How does a protein grip a surface where exposed rings and backbone groups lie among positive charges? Nonpolar atoms need covering, while any polar group taken out of water needs a new partner. This is the problem posed by our target, a thioredoxin disulfide isomerase from Flavobacteriia.

Target sequence: MKKAVLLFLVFCGTTLMAQDWQPSWEVATKTSETTNKPILLVFSGSDWCAPCIKLDRDIWSTQVFQAFAKDHLVLYKADFPRRKANQLPEPLATQNKQLAAQLNAKGYFPLVVMLSTKKEVLGQTAYLNISPEEYTNKLKAMAANE

Starting minibinder, 71 residues: MEIKEEIYSSKEEYLERILELAEKLYDDPEDVEFILEDVFDYIEEMAEEGDEIQFIFMDGKGVQYRLYLKQ

Computed backbone of the complex, before any changes:
């Protein structure tokens, strides 16, 4: 009888598709200037906004979006979590409030803003129930408005 | 983009509305379950802290439903 010893180490280090979200707005803007890439700025409510949650699962986490973003965009998520376990450090929370005051005064969630390297608005969108390929193509078109 | 605000004084009515919108706006039961997995815990936590309680949905036309529970 053949012994099927398959000790397969399932390498869970196919690394959750690491999204390259920058750790701060300061780092995002410096990276944008250094690499000459536009910034995708996303206003999100990660624990109270259903379309934000769906956008993260259906678009941001996909290989299609990540492959495009890696080469063409600097990613920053201005998150506004409300649960205690999810709270951001004060400097980040204050920074995100300042961004919202400038670029999301109505408090629309999600709001997805394409910014040039000079922080000019090239376009904006929100949640759309479309494929990641279609959504990524819309972002590509916005970035080309420079 | 349009924002519709809805204000509820009853936690029961608020939760019923959240379930109604989730089921109306998301055809896939797995999406409904995924979205709502933590929403009850979120609402309970905000209620205990006395914070403003809000939750947001968006329909296929881009109308944002912002649902408040008055405390």
């Amino acid at each position: 009888m053949k012994k099927a010893v398959l000790l397969f180490l399932v390498f869970c280090g196919t690394t959750l598709m690491a999204q390259d979200w920058q750790p701060s707005w300061e780092v995002a803007t410096k990276t944008s200037e250094t690499t000459n890439k536009p910034i995708l700025l996303v206003f999100s409510g990660s624990d109270w906004c259903a379309p934000c949650i769906k956008l993260d699962r259906d678009i941001w986490s996909t290989q299609v979006f990540q492959a495009f973003a890696k080469d063409h965009l600097v990613l920053y998520k201005a998150d506004f979590p409300r649960r205690k376990a999810n709270q951001l450090p004060e400097p980040l929370a204050t920074q995100n409030k300042q961004l919202a005051a400038q670029l999301n005064a109505k408090g629309y969630f999600p709001l997805v803003v394409m910014l040039s390297t000079k922080k000019e608005v090239l376009g904006q969108t929100a949640y759309l129930n479309i494929s990641p390929e279609e959504y990524t193509n819309k972002l590509k078109a916005m970035a080309a408005n420079e | 983009m349009e924002i519709k605000e809805e204000i509820y004084s009853s936690k029961e009515e608020y939760l019923e509305r959240i379930l109604e919108l989730a089921e109306k706006l998301y055809d896939d039961p797995e999406d409904v379950e995924f979205i709502l997995e933590d929403v009850f815990d979120y609402i309970e936590e905000m209620a205990e802290e006395g914070d403003e309680i809000q939750f947001i949905f968006m329909d296929g036309k881009g109308v944002q439903y912002r649902l408040y529970l008055k405390q």

The binder's second strand runs along target W48 to P51. Its second helix faces target K54, R57, R82 and R83, and its third strand meets the target loop around Y108. All structures and binding changes here are a computational model's predictions, not observations.

Each variant is compared with the parent, the best design so far, which stays unless a replacement is announced. Residues belong to the binder unless marked as the target's.

## Variant 1

What does E2L+Q64F do to the strength of the complex?

Prediction: It weakens it greatly, leaving no reliable bound structure. In the parent, E2 only grazes target Y108, while Q64 rests against that ring and hydrogen-bonds to the backbone of target F109. Phenylalanine cannot supply that bond, which may contribute.

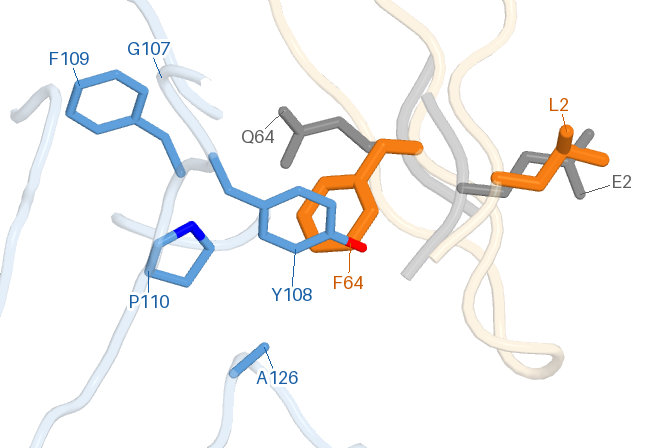
Q64F and E2L overlaid on the parent's pose near target Y108 and F109, with old side chains gray, new ones orange and target residues blue. In every panel, a dashed line is a polar contact in that particular model; only those that persist from model to model count as bonds in the text.

## Variant 2

Where does E2A+M58H stand relative to the parent in binding the target?

Prediction: Far behind, with no dependable pose. M58 lies against target P51, Y108 and Y127. A rigid histidine ring may fit there poorly, though E2A could share responsibility.

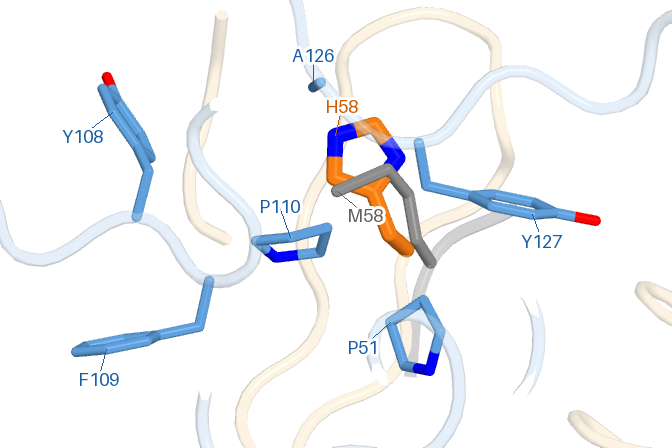
M58H beside target P51, Y108 and Y127.

## Variant 3

How would you characterise the binding outcome of E52F+F57V?

Prediction: Severely impaired binding. Position 52 loses its backbone hydrogen bond to target R82. F57 covers target A50, whereas the smaller valine merely brushes target P51. New salt bridges elsewhere apparently cannot compensate.

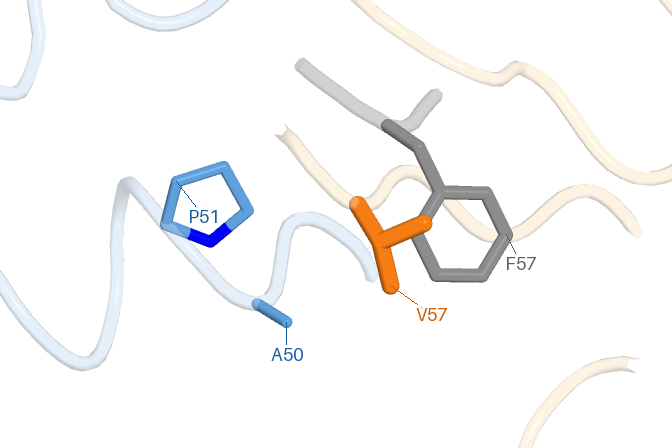
F57V beside target A50 and P51.

## Variant 4

Which direction does affinity move with I56L+G60K?

Prediction: Upward, and both mutations enter the parent. Leucine keeps the backbone hydrogen bonds to target W48 and A50 and the packing against target W48, C49 and P51, but loses target F109. Neither residue at 60 makes steady contact, so the contacts do not explain the gain.

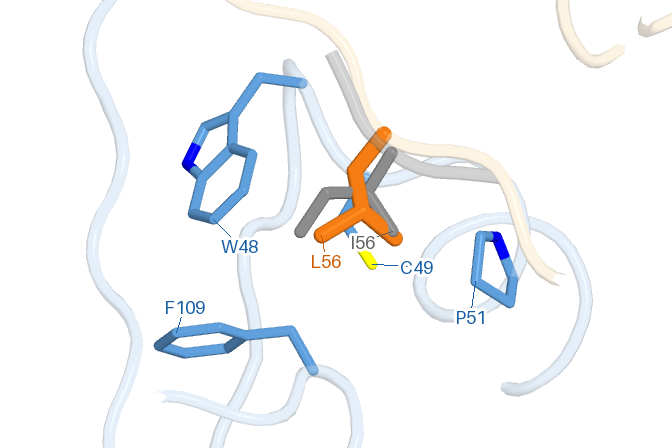
I56L among target W48, C49, P51 and F109.

## Variant 5

What does F55I+M58F do to the strength of the complex?

Prediction: It weakens it sharply. Isoleucine keeps target W48 but no longer reaches target A50, while F58 exchanges target Y108 for target A126. Either change of shape could disturb the strand's fit.

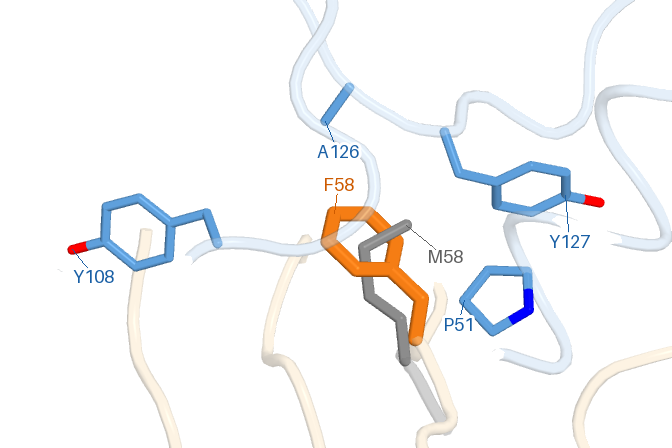
M58F among target P51, Y108, A126 and Y127.

## Variant 6

Where does D31V+F34L stand against the parent?

Prediction: Far behind, without a credible bound arrangement. D31 forms salt bridges with target K54 and R57, and F34 leans on target I53 and R57. Removing the charge and shrinking its neighbour plausibly loosens this end of the helix.

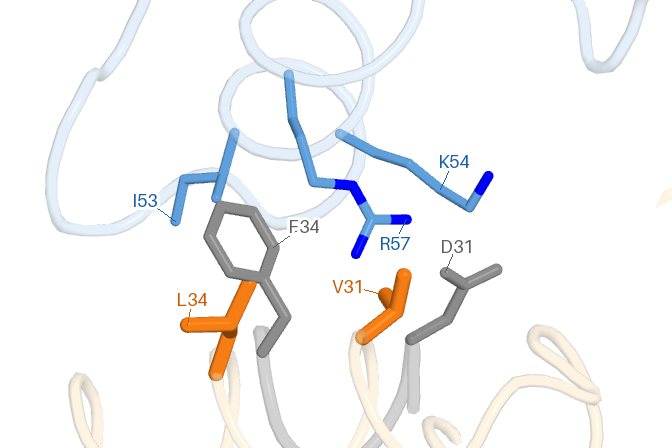
D31V and F34L overlaid on the parent's pose near target I53, K54 and R57.

## Variant 7

How would you describe binding after D31N+Q64S?

Prediction: Greatly impaired, and the binder cannot be placed reliably. Asparagine resembles D31 in shape but lacks the charge for target K54 and R57. Serine may be too short to reach the backbone of target F109 as Q64 does.

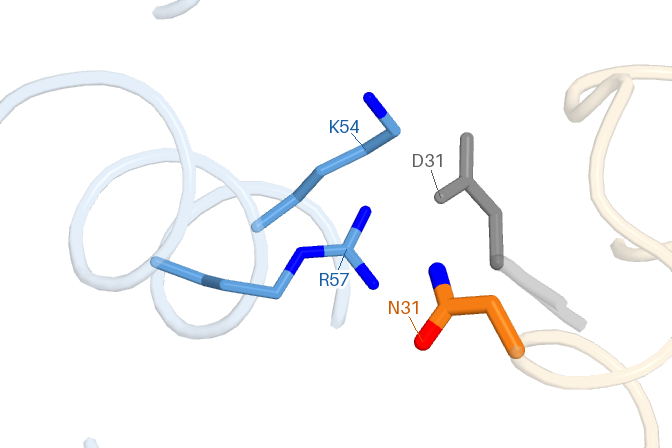
D31N overlaid on the parent's pose near target K54 and R57.

## Variant 8

Which way does affinity go with E52F+L56A?

Prediction: Steeply downward, with no trustworthy pose. Phenylalanine cannot keep E52's salt bridge to target R82. Alanine can still make backbone bonds, but offers little of leucine's surface to target W48, C49 and P51.

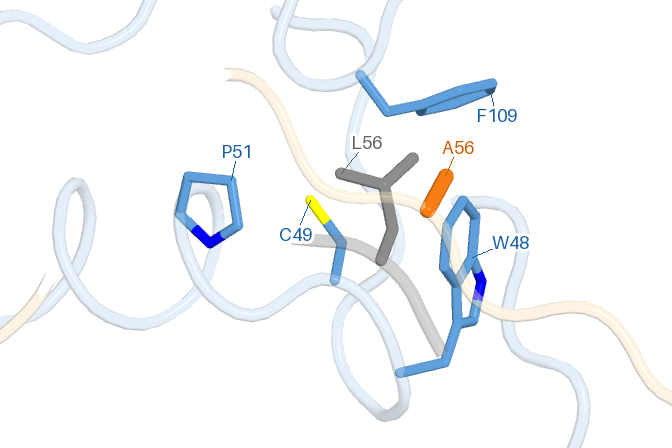
L56A among target W48, C49, P51 and F109.

## Variant 9

What does Q54L do to the strength of the complex?

Prediction: It strengthens it, and this variant becomes the parent. Glutamine packs only against target W48, whereas leucine also meets target R82. A nonpolar side chain probably suits both the indole ring and the hydrocarbon stretch of arginine.

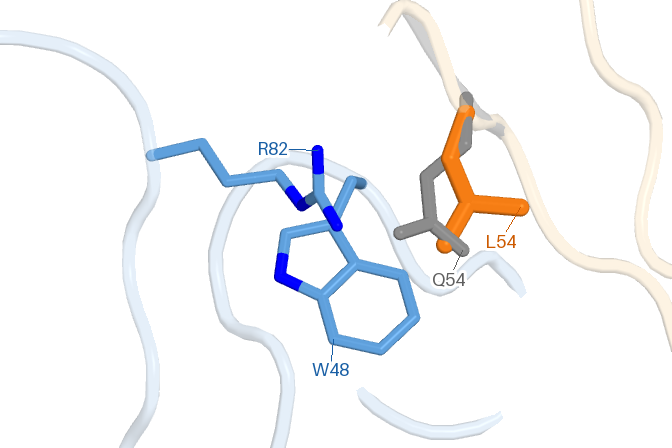
Q54L beside target W48 and R82.

## Variant 10

Where does F55W+M58Q stand relative to the parent?

Prediction: Behind. Tryptophan adds target I53 to its contacts. Q58 gains a hydrogen bond to the backbone of target Y127 but loses target Y108, as do G62 and Q64. This pair alone cannot tell us which mutation costs more.

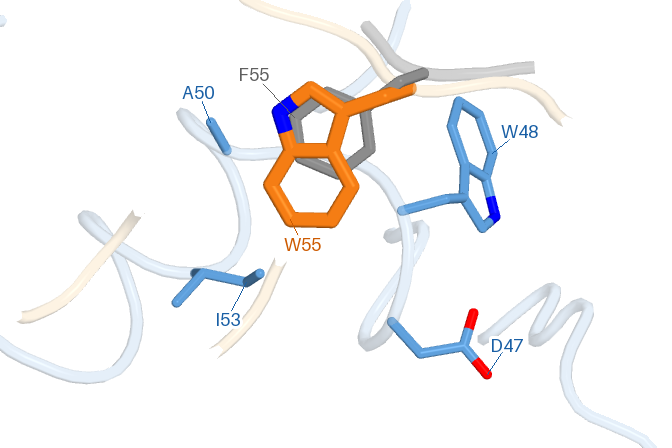
F55W near target W48, A50 and I53.

## Variant 11

How would you characterise binding with F55W alone?

Prediction: Severely impaired. Tryptophan again reaches target I53, but Y42, E45 and M46 lose contacts with target R82, K84 and R83, respectively. The larger ring may displace the helix. The milder loss in the previous variant suggests that M58Q cushions the effect.

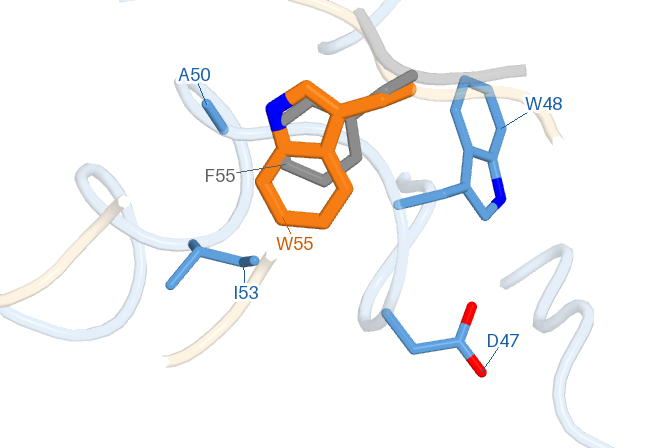
F55W near target D47, W48, A50 and I53.

## Variant 12

Which direction does affinity move with R66S?

Prediction: It stays about where it is. Serine gives up arginine's hydrogen bonds to the backbone of target K106 and G107. Q64 picks up a bond to target G107, perhaps compensating. The parent keeps R66.

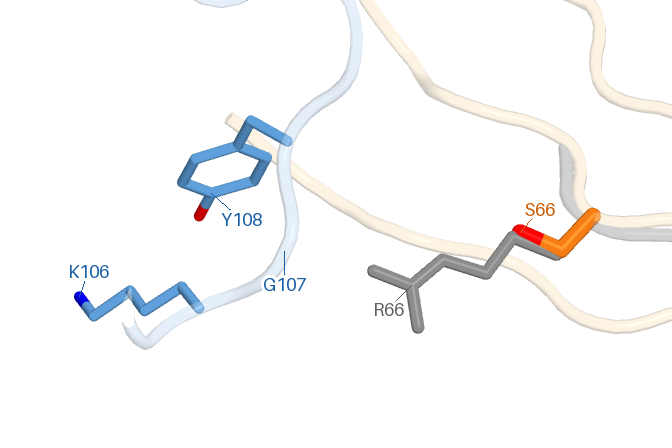
R66S beside target K106, G107 and Y108.

## Variant 13

What does I3L+D31T do to the strength of the complex?

Prediction: It weakens it greatly. Position 3 still touches target Y108. Threonine touches target K54 and hydrogen-bonds to target R57, but both salt bridges disappear. Lost charge is the likelier cause, although it is not tested alone.

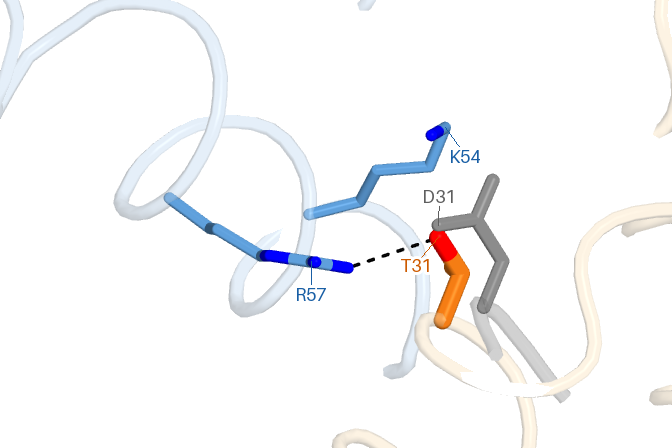
D31T beside target K54 and R57.

## Variant 14

Where does M58N+R66E stand against the parent?

Prediction: Ahead, and both mutations are carried forward. N58 keeps target P51 and trades packing on target Y108 and Y127 for a hydrogen bond to the backbone of target F109. E66 loses arginine's backbone bonds, while Q64 bonds to target G107 and L56 regains target F109. A short amide may suit this exposed backbone, but the charge reversal could also help near a basic surface.

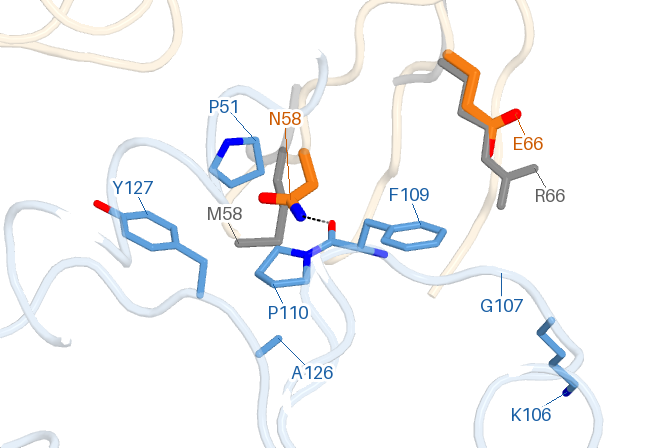
M58N and R66E near target P51, K106, G107 and F109.

## Variant 15

How would you describe binding after M46Q+N58M?

Prediction: Greatly impaired. M46 lies along target R82 and R83, whereas glutamine only skims target A85. Restoring methionine at 58 removes that position's bond to target F109. Both losses may matter.

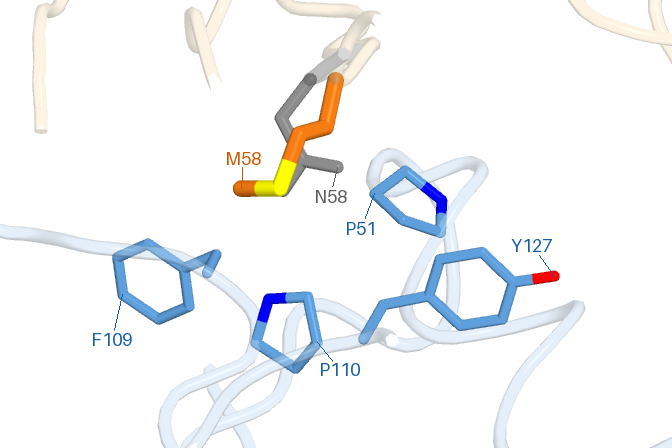
N58M among target P51, F109 and Y127.

## Variant 16

Which way does affinity go with E52M+F55L?

Prediction: Sharply downward. Position 52 retains its backbone bond to target R82 but loses the salt bridge. L55 holds target W48 and loses target A50, as isoleucine does, suggesting that spanning both takes a ring.

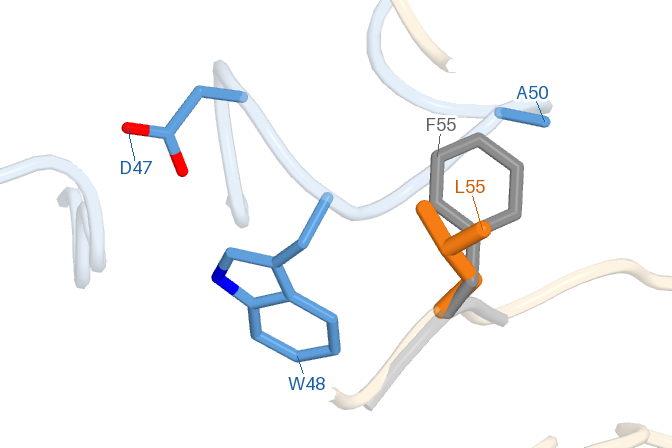
F55L near target D47, W48 and A50.

## Variant 17

What does E52R+L56M do to the strength of the complex?

Prediction: It weakens it. Methionine preserves leucine's contacts, but arginine replaces the salt bridge to target R82 with a like charge. That reversal may explain the loss, along with reduced packing by Y42 and M46 on the target's arginines.

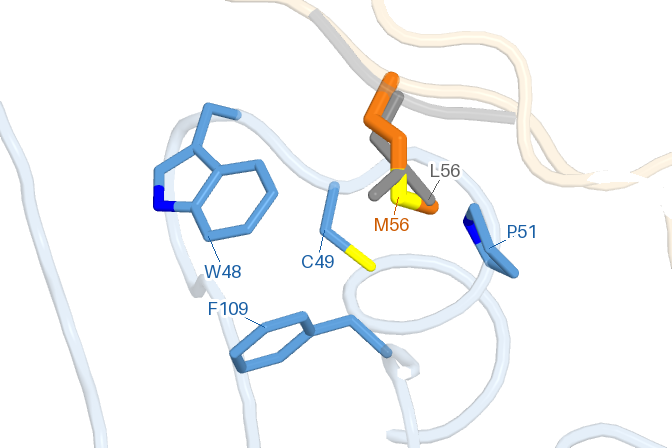
L56M among target W48, C49, P51 and F109.

## Variant 18

Where does I35L+E52R stand relative to the parent?

Prediction: Far behind. L35 keeps target A50 but loses target K54, and R52 scarcely meets target R82. Altered branching in the helix may compound the missing salt bridge.

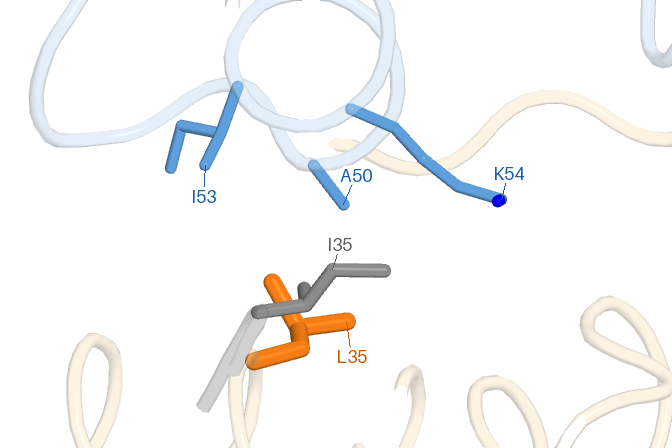
I35L beside target A50, I53 and K54.

## Variant 19

How would you characterise the binding outcome of D41Y+E45Y?

Prediction: Severely impaired, with no convincing complex. D41 hardly contacts target R83, but E45 forms a salt bridge with it and hydrogen-bonds to the backbone of target K84. Two bulky, neutral rings probably suit this basic patch poorly.

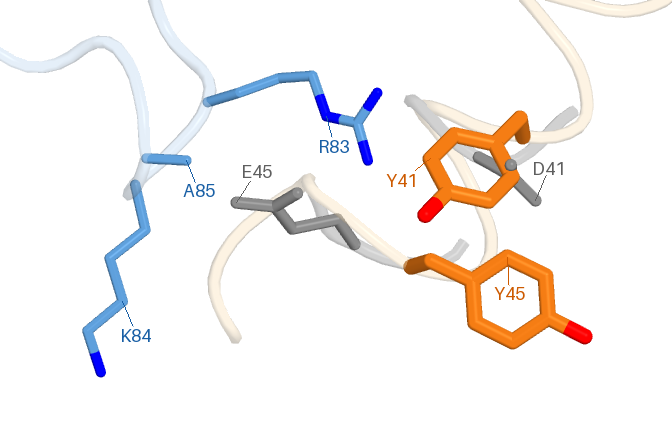
E45Y and D41Y overlaid on the parent's pose near target R83, K84 and A85.

## What this target wants

The best design overall is variant 14, carrying Q54L+I56L+M58N+G60K+R66E. It is predicted to bind far better than the starting design, with a confidently modelled interface.

Final sequence: MEIKEEIYSSKEEYLERILELAEKLYDDPEDVEFILEDVFDYIEEMAEEGDEILFLFNDKKGVQYELYLKQ

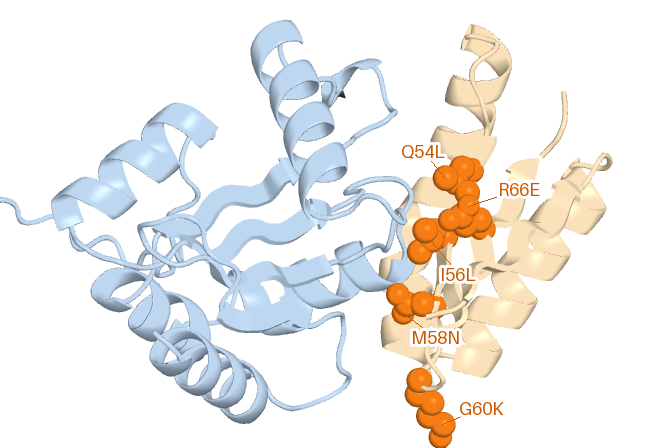
The final complex, with the target pale blue, the binder pale orange and side chains that differ from the start as orange spheres.

The predictions favor a central strand that pairs through position 56 with the backbone of target W48 and A50 and covers the surrounding nonpolar surface. Leucine suits 54 and 56, and phenylalanine suits 55 and 57. Beside them, the amides N58 and Q64 bond to the backbone of the target loop around F109.

Around this core, the predictions favor acids facing bases: D31 for target K54 and R57, E45 for target R83, and E52 for target R82. F34, I35, Y42 and M46 supply packing along the helix, while position 66 does not need arginine.

They disfavor tryptophan at 55, despite its extra contact. They also disfavor variants that remove those acids, shrink 55, 56 or 57, or put rings at 58 or 64, though these lessons come from paired mutations and are less certain for any single position.